The target is TBC1D23 from Flustrina, possibly a single domain of it.

Target sequence: MDKSKRRQLYTRDSTAQLMALGSSGMTDERSEIGTVMLLKDISESKSTRFHCDCEHVKDSEQLIPSYLVVTDKYLYVLRMTEQENRYIVKLRRQISTIMKITKKARAPDVIKIEYGSRDQTDTHITDTDKFRIPKKADTFIHVLKSIRSSPSPPRSST

Starting binder sequence: MKKLTRKEFDKAEEQLFKKALKIFDDDELEIIWQFVDGVLFVEFTDAKTGKKLFIAFEPKEDEQ

A model of the two together, with the target as the first chain:
């Protein structure tokens, strides 16, 4: 019974987050998971570096139609809703935690990304994603490399 | 460690990829990008033979 309520919990979490903020904007600490993104807002945002359709490859090898968005700080994995050009955030990854990207020549549309942290001598992988990105996989990698390998941006006063 | 702009890095990676395609079996070629303490490592690996080609660089700001 409790497991069958995933859809209802998902919708409630998104709505509760928006309502609970009052006059304040959402904070990073609260996570954007379950919130709505509109394609128009994604396309018009100056922080968006890349966006496209993809398939998110699950551990079971199930292919789930998804939407990727890359910003200066985050990689988002979005799911389609019944409404066209409206998406729900399913995953948010910090680009600064990308440790390794792998592509095989025999499957050039399939990209594996490993996230984690590094101590003195060891890399500790905390998460792995695999995506199938027809036609745009190389552009996606290029964008991630550019962000991950950039010099530090100017510090803004906050 | 060599510091490269993005253009220099992309060119060096492309040249190394072309070399890997001539030397390695395309079906078993893997391209691996690794990020270590501000250094980008790029490796082209033939999974059948274990042969590898690599380049490592630190990014630098583009010229104005």
């Amino acid at each position: 019974m409790d497991k069958s309520k995933r859809r209802q919990l998902y919708t409630r979490d998104s709505t509760a987050q928006l309502m609970a903020l009052g006059s304040s904007g959402m904070t990073d600490e609260r996570s954007e998971i379950g919130t709505v993104m509109l394609l128009k807002d994604i396309s018009e945002s100056k922080s968006t570096r890349f966006h496209c359709d993809c398939e998110h490859v699950k551990d079971s090898e199930q292919l789930i139609p998804s939407y990727l968005v890359v910003t200066d700080k985050y990689l988002y994995v979005l799911r389609m809703t019944e409404q066209e050009n409206r998406y729900i955030v399913k995953l948010r990854r910090q680009i600064s935690t990308i440790m390794k990207i792998t592509k095989k020549a025999r499957a050039p549309d399939v990209i594996k990304i490993e996230y984690g942290s590094r101590d003195q001598t060891d890399t500790h992988i905390t998460d792995t994603d695999k995506f199938r990105i027809p036609k745009k996989a190389d552009t996606f990698i290029h964008v991630l490399k550019s962000i991950r390998s950039s010099p530090s941006p100017p510090r803004s006063s906050t | 460690m060599k510091k490269l702009t993005r253009k220099e890095f992309d060119k060096a990676e492309e040249q190394l990829f072309k070399k890997a395609l001539k030397i390695f079996d395309d079906d078993e070629l893997e391209i691996i990008w690794q990020f270590v303490d501000g250094v980008l490592f790029v490796e082209f690996t033939d999974a059948k033979t274990g042969k590898k080609l690599f380049i490592a660089f630190e990014p630098k700001e583009d010229e104005q």

Every structure and binding outcome here comes from computation, not experiment.

## Candidate 1

The binder's Asp10 grazes target His142 and Lys145, while its Leu29 packs against target Ala105 and shares a backbone hydrogen bond with it. Are D10E and L29Q together predicted to strengthen or weaken binding?

Result: Predicted to weaken it. Glu10 only grazes His142, and Gln29 keeps the hydrogen bond but loses the packing. Lost nonpolar contact may be responsible, though the two changes cannot be separated here.

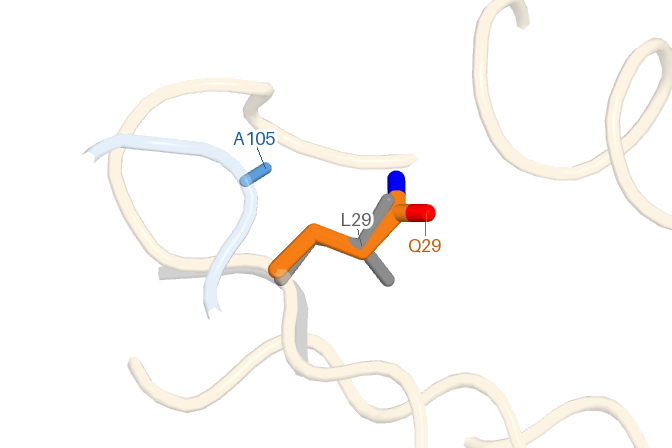
L29Q beside target Ala105, with the old side chain gray, the new one orange and the target blue. Only one of the repeated predictions is pictured each time, with dashes for its possible hydrogen bonds; the discussion ignores those that don't recur across predictions.

## Candidate 2

The binder's loop residue Asp27 brushes target Arg106, and its strand residue Ile31 forms a backbone hydrogen bond with target Lys103. With D27L and I31T, is the binder predicted to become less sticky?

Result: Yes, much less. No reliable pose emerges. Removing a negative charge near arginine or making the strand more polar could each contribute.

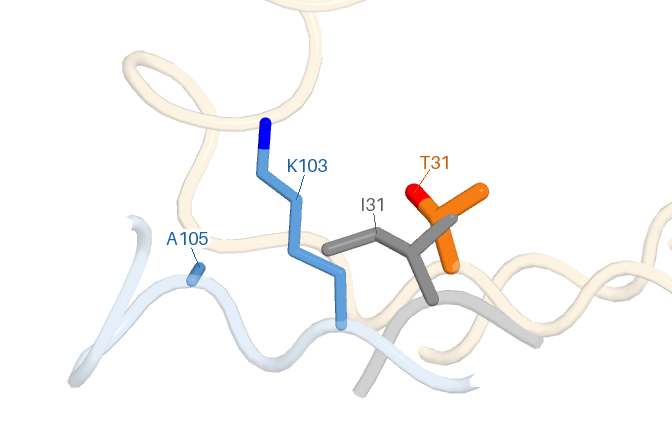
I31T with target Lys103 and Ala105.

## Candidate 3

Trp33, on the binder's first strand, pairs backbones with target Ile101 and packs against Ile101, Ile141 and Lys145. Is W33K a stronger predicted binder than the parent?

Result: No, far weaker. The binder has no dependable placement. A charged, flexible lysine probably cannot replace a broad ring against two isoleucines, and Lys145 may repel it.

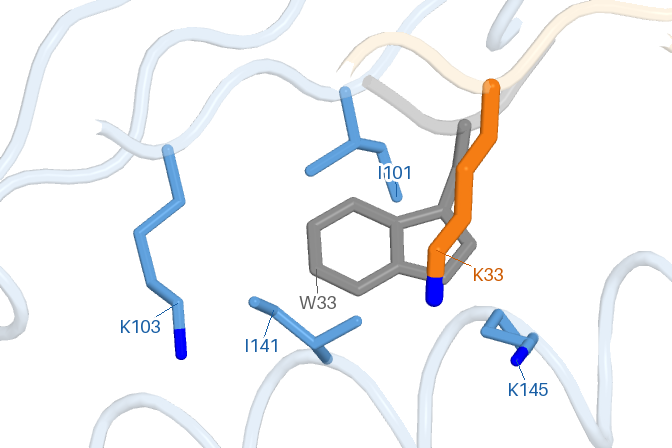
W33K with target Ile101, Lys103, Ile141 and Lys145.

## Candidate 4

Glu13, on the binder's first helix, forms a salt bridge with target Lys145. Is E13S predicted to enhance affinity, reduce it or leave it alone?

Result: Reduce it. Short, uncharged Ser13 makes no lasting contact. The binder's Asp10 takes up a salt bridge with Lys145, apparently without fully compensating.

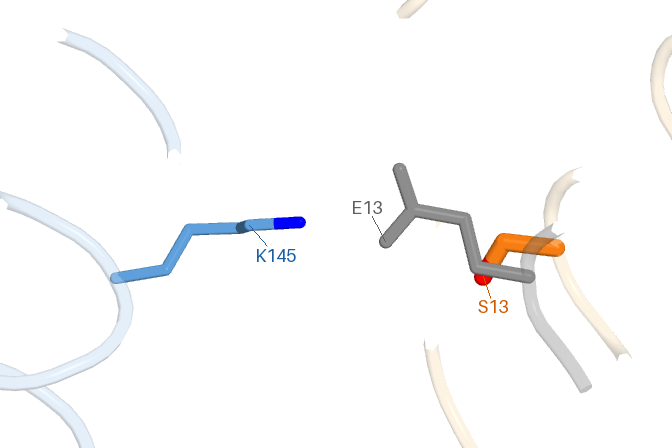
E13S beside target Lys145.

## Candidate 5

Suppose E13M replaces the same binder glutamate, the partner of target Lys145. What happens to predicted binding?

Result: It falls sharply. Met13 finds no steady partner, although binder Asp27 gains a hydrogen bond involving the backbone with target Arg106. Both substitutions at position 13 suggest that charge matters, since length alone does not suffice.

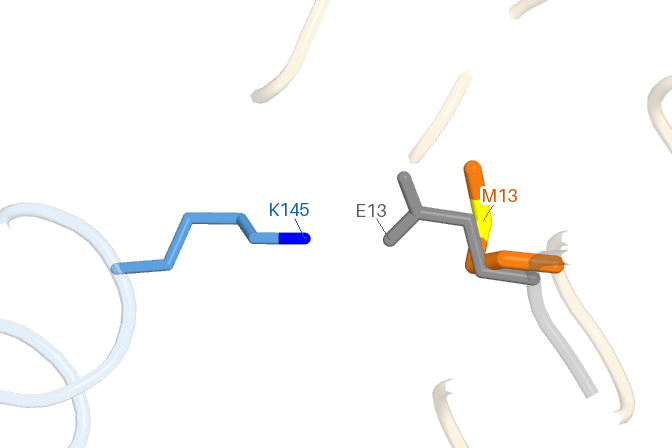
E13M beside target Lys145.

## Candidate 6

The binder's Phe35 packs against target Ile98, Met99, Ile101, Lys145 and Arg148 and pairs backbones with Met99. Its neighbor Val36 rests on target Arg118. Should F35R with V36T strengthen or weaken predicted binding?

Result: Weaken it greatly, leaving no trustworthy pose. Arginine plausibly clashes with this hydrophobic, positively rimmed site, but V36T may share the blame.

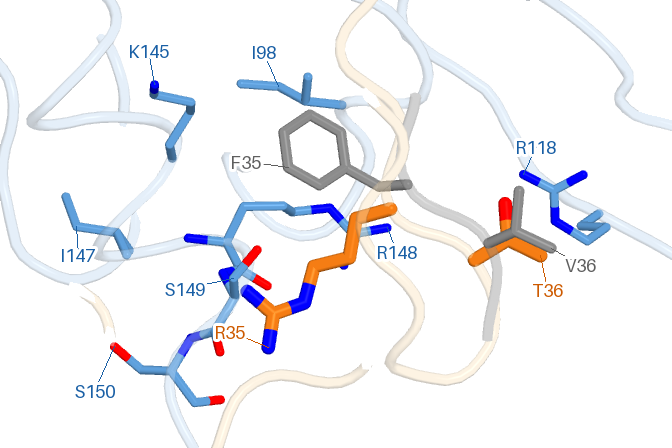
F35R and V36T, laid onto the parent's pose, with target Ile98, Arg118, Lys145 and Arg148 among the residues drawn.

## Candidate 7

The binder's Leu29 contacts target Ala105 through both backbone and side chain. Does L29W make the modelled binder less sticky?

Result: No, about equally sticky. Trp29 keeps both contacts, and binder Asp27 now packs against target Arg106. Alanine probably offers little extra surface for a larger ring.

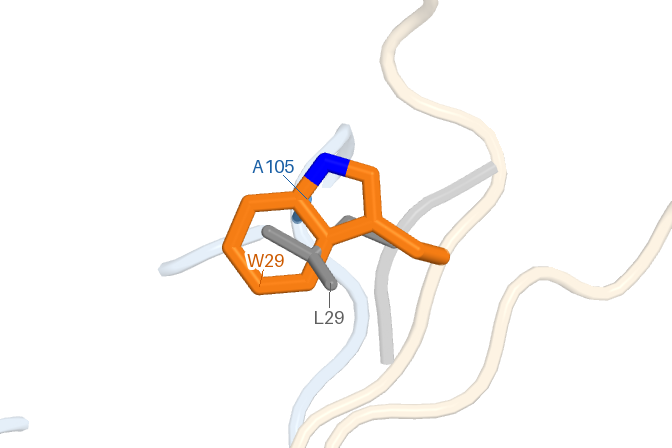
L29W beside target Ala105.

## Candidate 8

L29F puts another aromatic in place of the binder leucine lying against target Ala105. Is it predicted to bind more strongly than the parent?

Result: No, about the same. Phe29 preserves the packing and backbone bond, suggesting that large hydrophobic residues are interchangeable here.

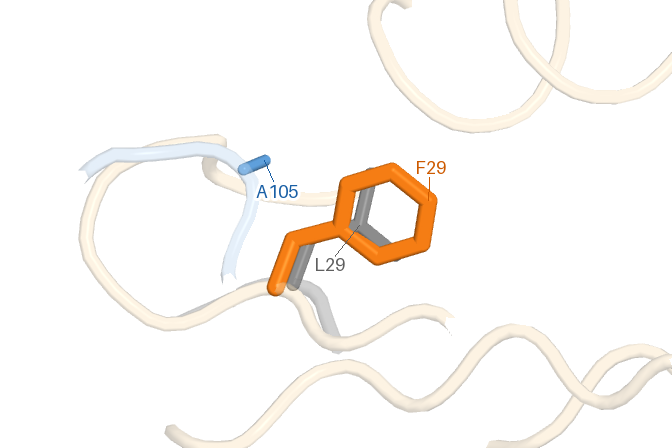
L29F beside target Ala105.

## Candidate 9

Arg6, on the binder's first helix, packs against target Ser146. How would you classify the predicted effect of R6L on affinity?

Result: Enhancing, and this candidate becomes the parent. Leu6 packs against target His142, Lys145 and Ser146. Binder Asp10 gains a hydrogen bond to His142 and a salt bridge with Lys145, and binder Asp27 packs against target Arg106. Removing a positive charge near Lys145 probably lets the two helices settle together.

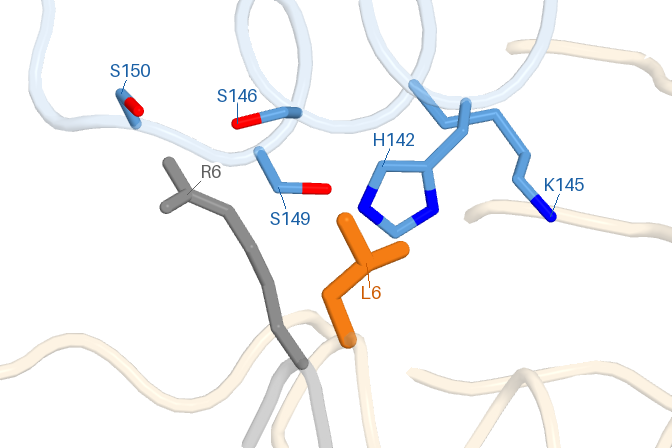
R6L with target His142, Lys145, Ser146, Ser149 and Ser150.

## Candidate 10

The binder's Phe35 now packs against target Ile98, Ile101, Lys145 and Arg148, still pairing backbones with Met99. If F35L is introduced, where does predicted binding go?

Result: Far down. Leu35 touches only Arg148 and loses the backbone bond, while binder Leu6 slips off Lys145. Hydrophobicity alone seems insufficient without the ring's size and shape.

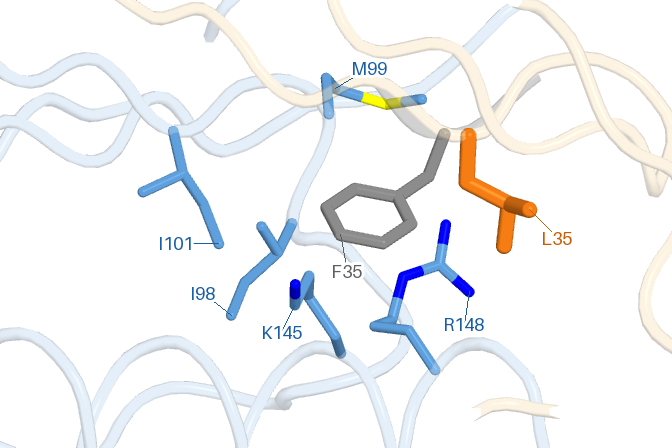
F35L with target Ile98, Met99, Ile101, Lys145 and Arg148.

## Candidate 11

The binder's Asp10 hydrogen-bonds to target His142 and forms a salt bridge with Lys145. Is D10E alone predicted to strengthen or weaken binding?

Result: Strengthen it, and the change is carried forward. Glu10 keeps both interactions and also packs against both residues, probably thanks to its extra methylene. Binder Phe17 and Phe35 gain contacts with target Ala105 and Arg118 respectively, while binder Glu30 leaves target Lys104. Candidate 1 may have differed because it included L29Q or lacked Leu6.

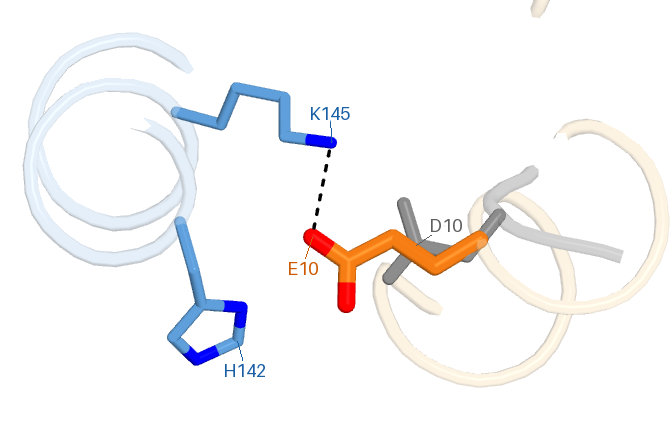
D10E with target His142 and Lys145.

## Candidate 12

Neither Asp26, in a binder loop, nor Phe54, on its third strand, steadily touches the target. Do D26E and F54S make the binder less sticky in prediction?

Result: No, stickier, and both changes enter the parent. Glu26 just brushes target Ala105 and Arg106, Ser54 makes no steady contact, and binder Phe17 leaves Ala105. These contacts do not explain the gain, and neither change can be credited alone.

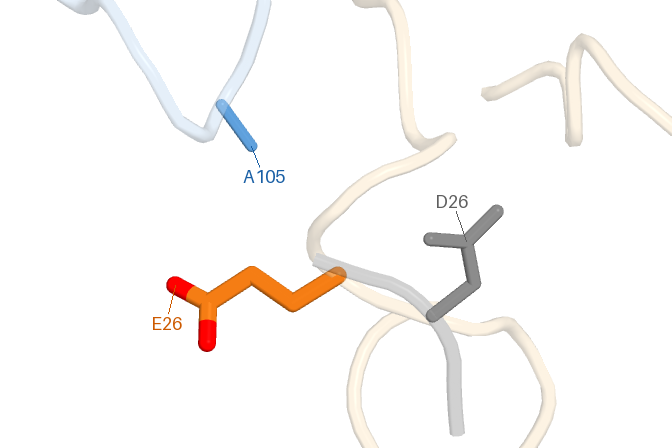
D26E near target Ala105.

## Candidate 13

The binder's Ile31 pairs backbones with target Lys103 and packs against it and Ala105, while its Phe35 fills the site between target Ile98, Ile101, Lys145 and Arg148. Is I31V with F35V a stronger predicted binder than the parent?

Result: No, far weaker. Val31 loses Ala105, and Val35 retains only Arg148, amid other contact shifts. The resemblance to F35L points to the missing ring, though I31V may contribute.

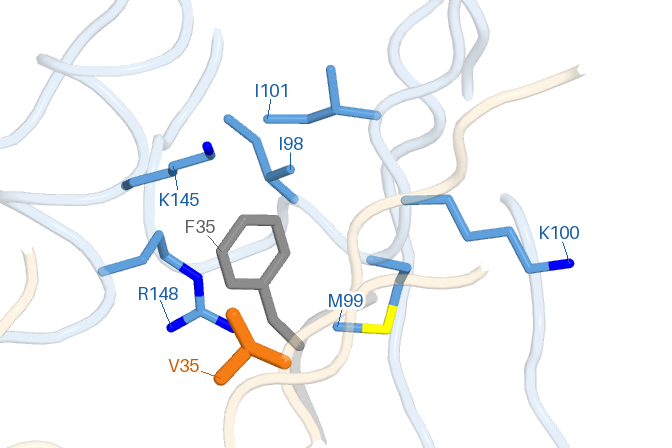
F35V with target Ile98, Met99, Lys100, Ile101, Lys145 and Arg148.

## Candidate 14

The binder's Leu29 and Ile31 both pack against target Ala105, and Ile31 also against Lys103. Are L29E and I31L together predicted to enhance, reduce or preserve affinity?

Result: Reduce it greatly. Both backbone hydrogen bonds survive, but neither new side chain packs against the target. Strand pairing apparently needs side-chain support, though each change's share is unknown.

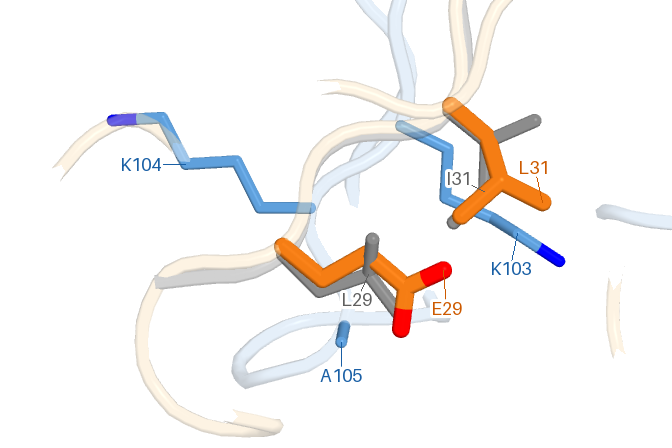
I31L and L29E with target Lys103, Lys104 and Ala105.

## Candidate 15

Gln34, on the binder's first strand, only skims target Met99 and Lys100. What does Q34R do to predicted binding?

Result: It stays about level. Arg34 packs against Lys100 but brings like charges together, and the two effects may cancel.

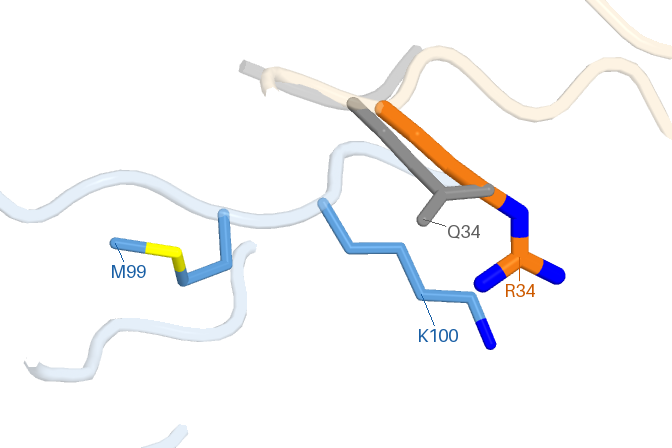
Q34R with target Met99 and Lys100.

## Candidate 16

Leu40, on the binder's second strand, packs against target Lys145. Is L40M predicted to strengthen or weaken binding?

Result: Neither. Met40 keeps Lys145 and reaches target Ser149, while binder Asp27 loses its packing and salt bridge with target Arg106. These shifts may offset each other, or simply matter little.

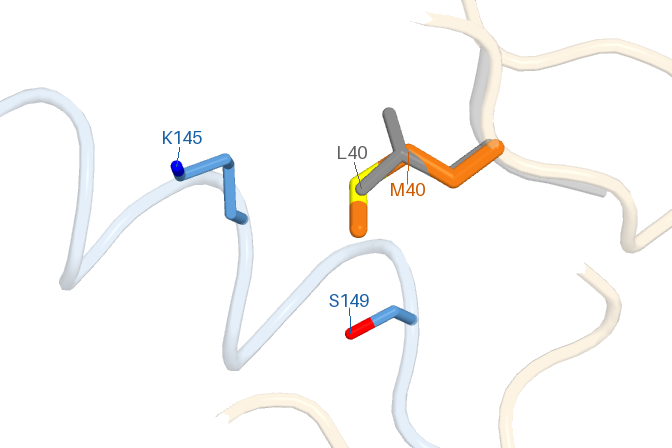
L40M with target Lys145 and Ser149.

## Candidate 17

The binder's Gln34 skims target Met99 and Lys100, and its Glu63, near the chain's end, has no steady partner. With Q34R and E63P, does predicted stickiness drop?

Result: No, it is about equal. Arg34 again packs against the like-charged Lys100, Pro63 makes no lasting contact, and binder Asp27 lets go of target Arg106. Since Q34R alone is neutral, E63P seems to add little.

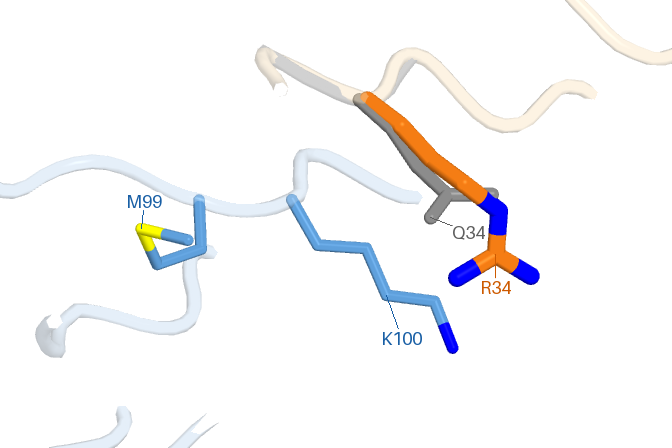
Q34R beside target Met99 and Lys100.

## Candidate 18

Glu61, in the binder's tail, lightly touches target Pro151. Is E61P expected to bind more strongly than the parent?

Result: No, equivalently. Pro61 has no steady contact, suggesting that the original touch contributes little.

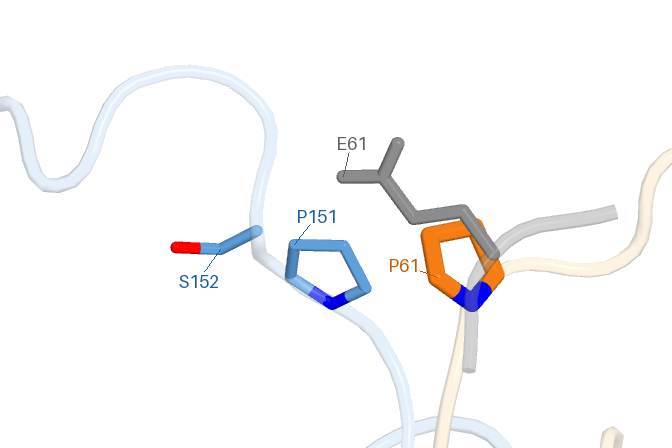
E61P near target Pro151 and Ser152.

## What the target wants

The best design is candidate 12, carrying R6L, D10E, D26E and F54S. It has a confidently modelled interface and is predicted to bind far better than the starting binder.

Final sequence: MKKLTLKEFEKAEEQLFKKALKIFDEDELEIIWQFVDGVLFVEFTDAKTGKKLSIAFEPKEDEQ

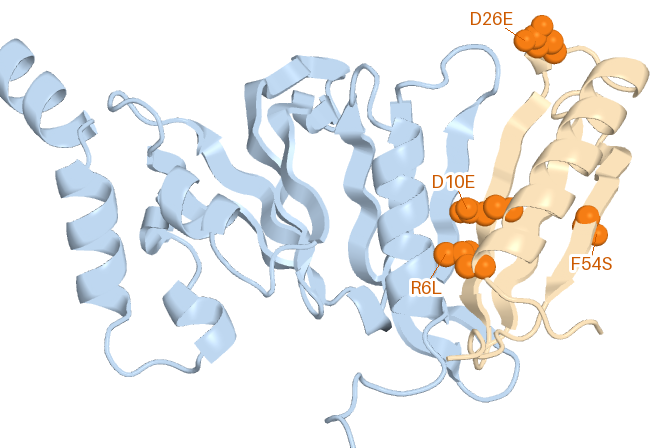
The final complex, with the target pale blue, the binder pale orange and side chains differing from the start as orange spheres.

The predictions favor a binder strand whose residues 29, 31, 33 and 35 pair backbones with target Ala105, Lys103, Ile101 and Met99. Trp33 and Phe35 appear to anchor it, placing large aromatic rings between the target's strand and helix. Position 29 accepts leucine, phenylalanine or tryptophan. Isoleucine is the safest choice at 31, although its replacements appear only alongside other changes.

Against the target helix, the predictions favor leucine at binder position 6 and glutamates at 10 and 13, which together engage target His142, Lys145 and Ser146. Binder positions 34, 40, 61 and 63 tolerate the substitutions tried. The models argue against shrinking the aromatic anchors, placing positive charge near target Lys145, removing the acid at binder position 13, or giving up hydrophobic packing on target Ala105.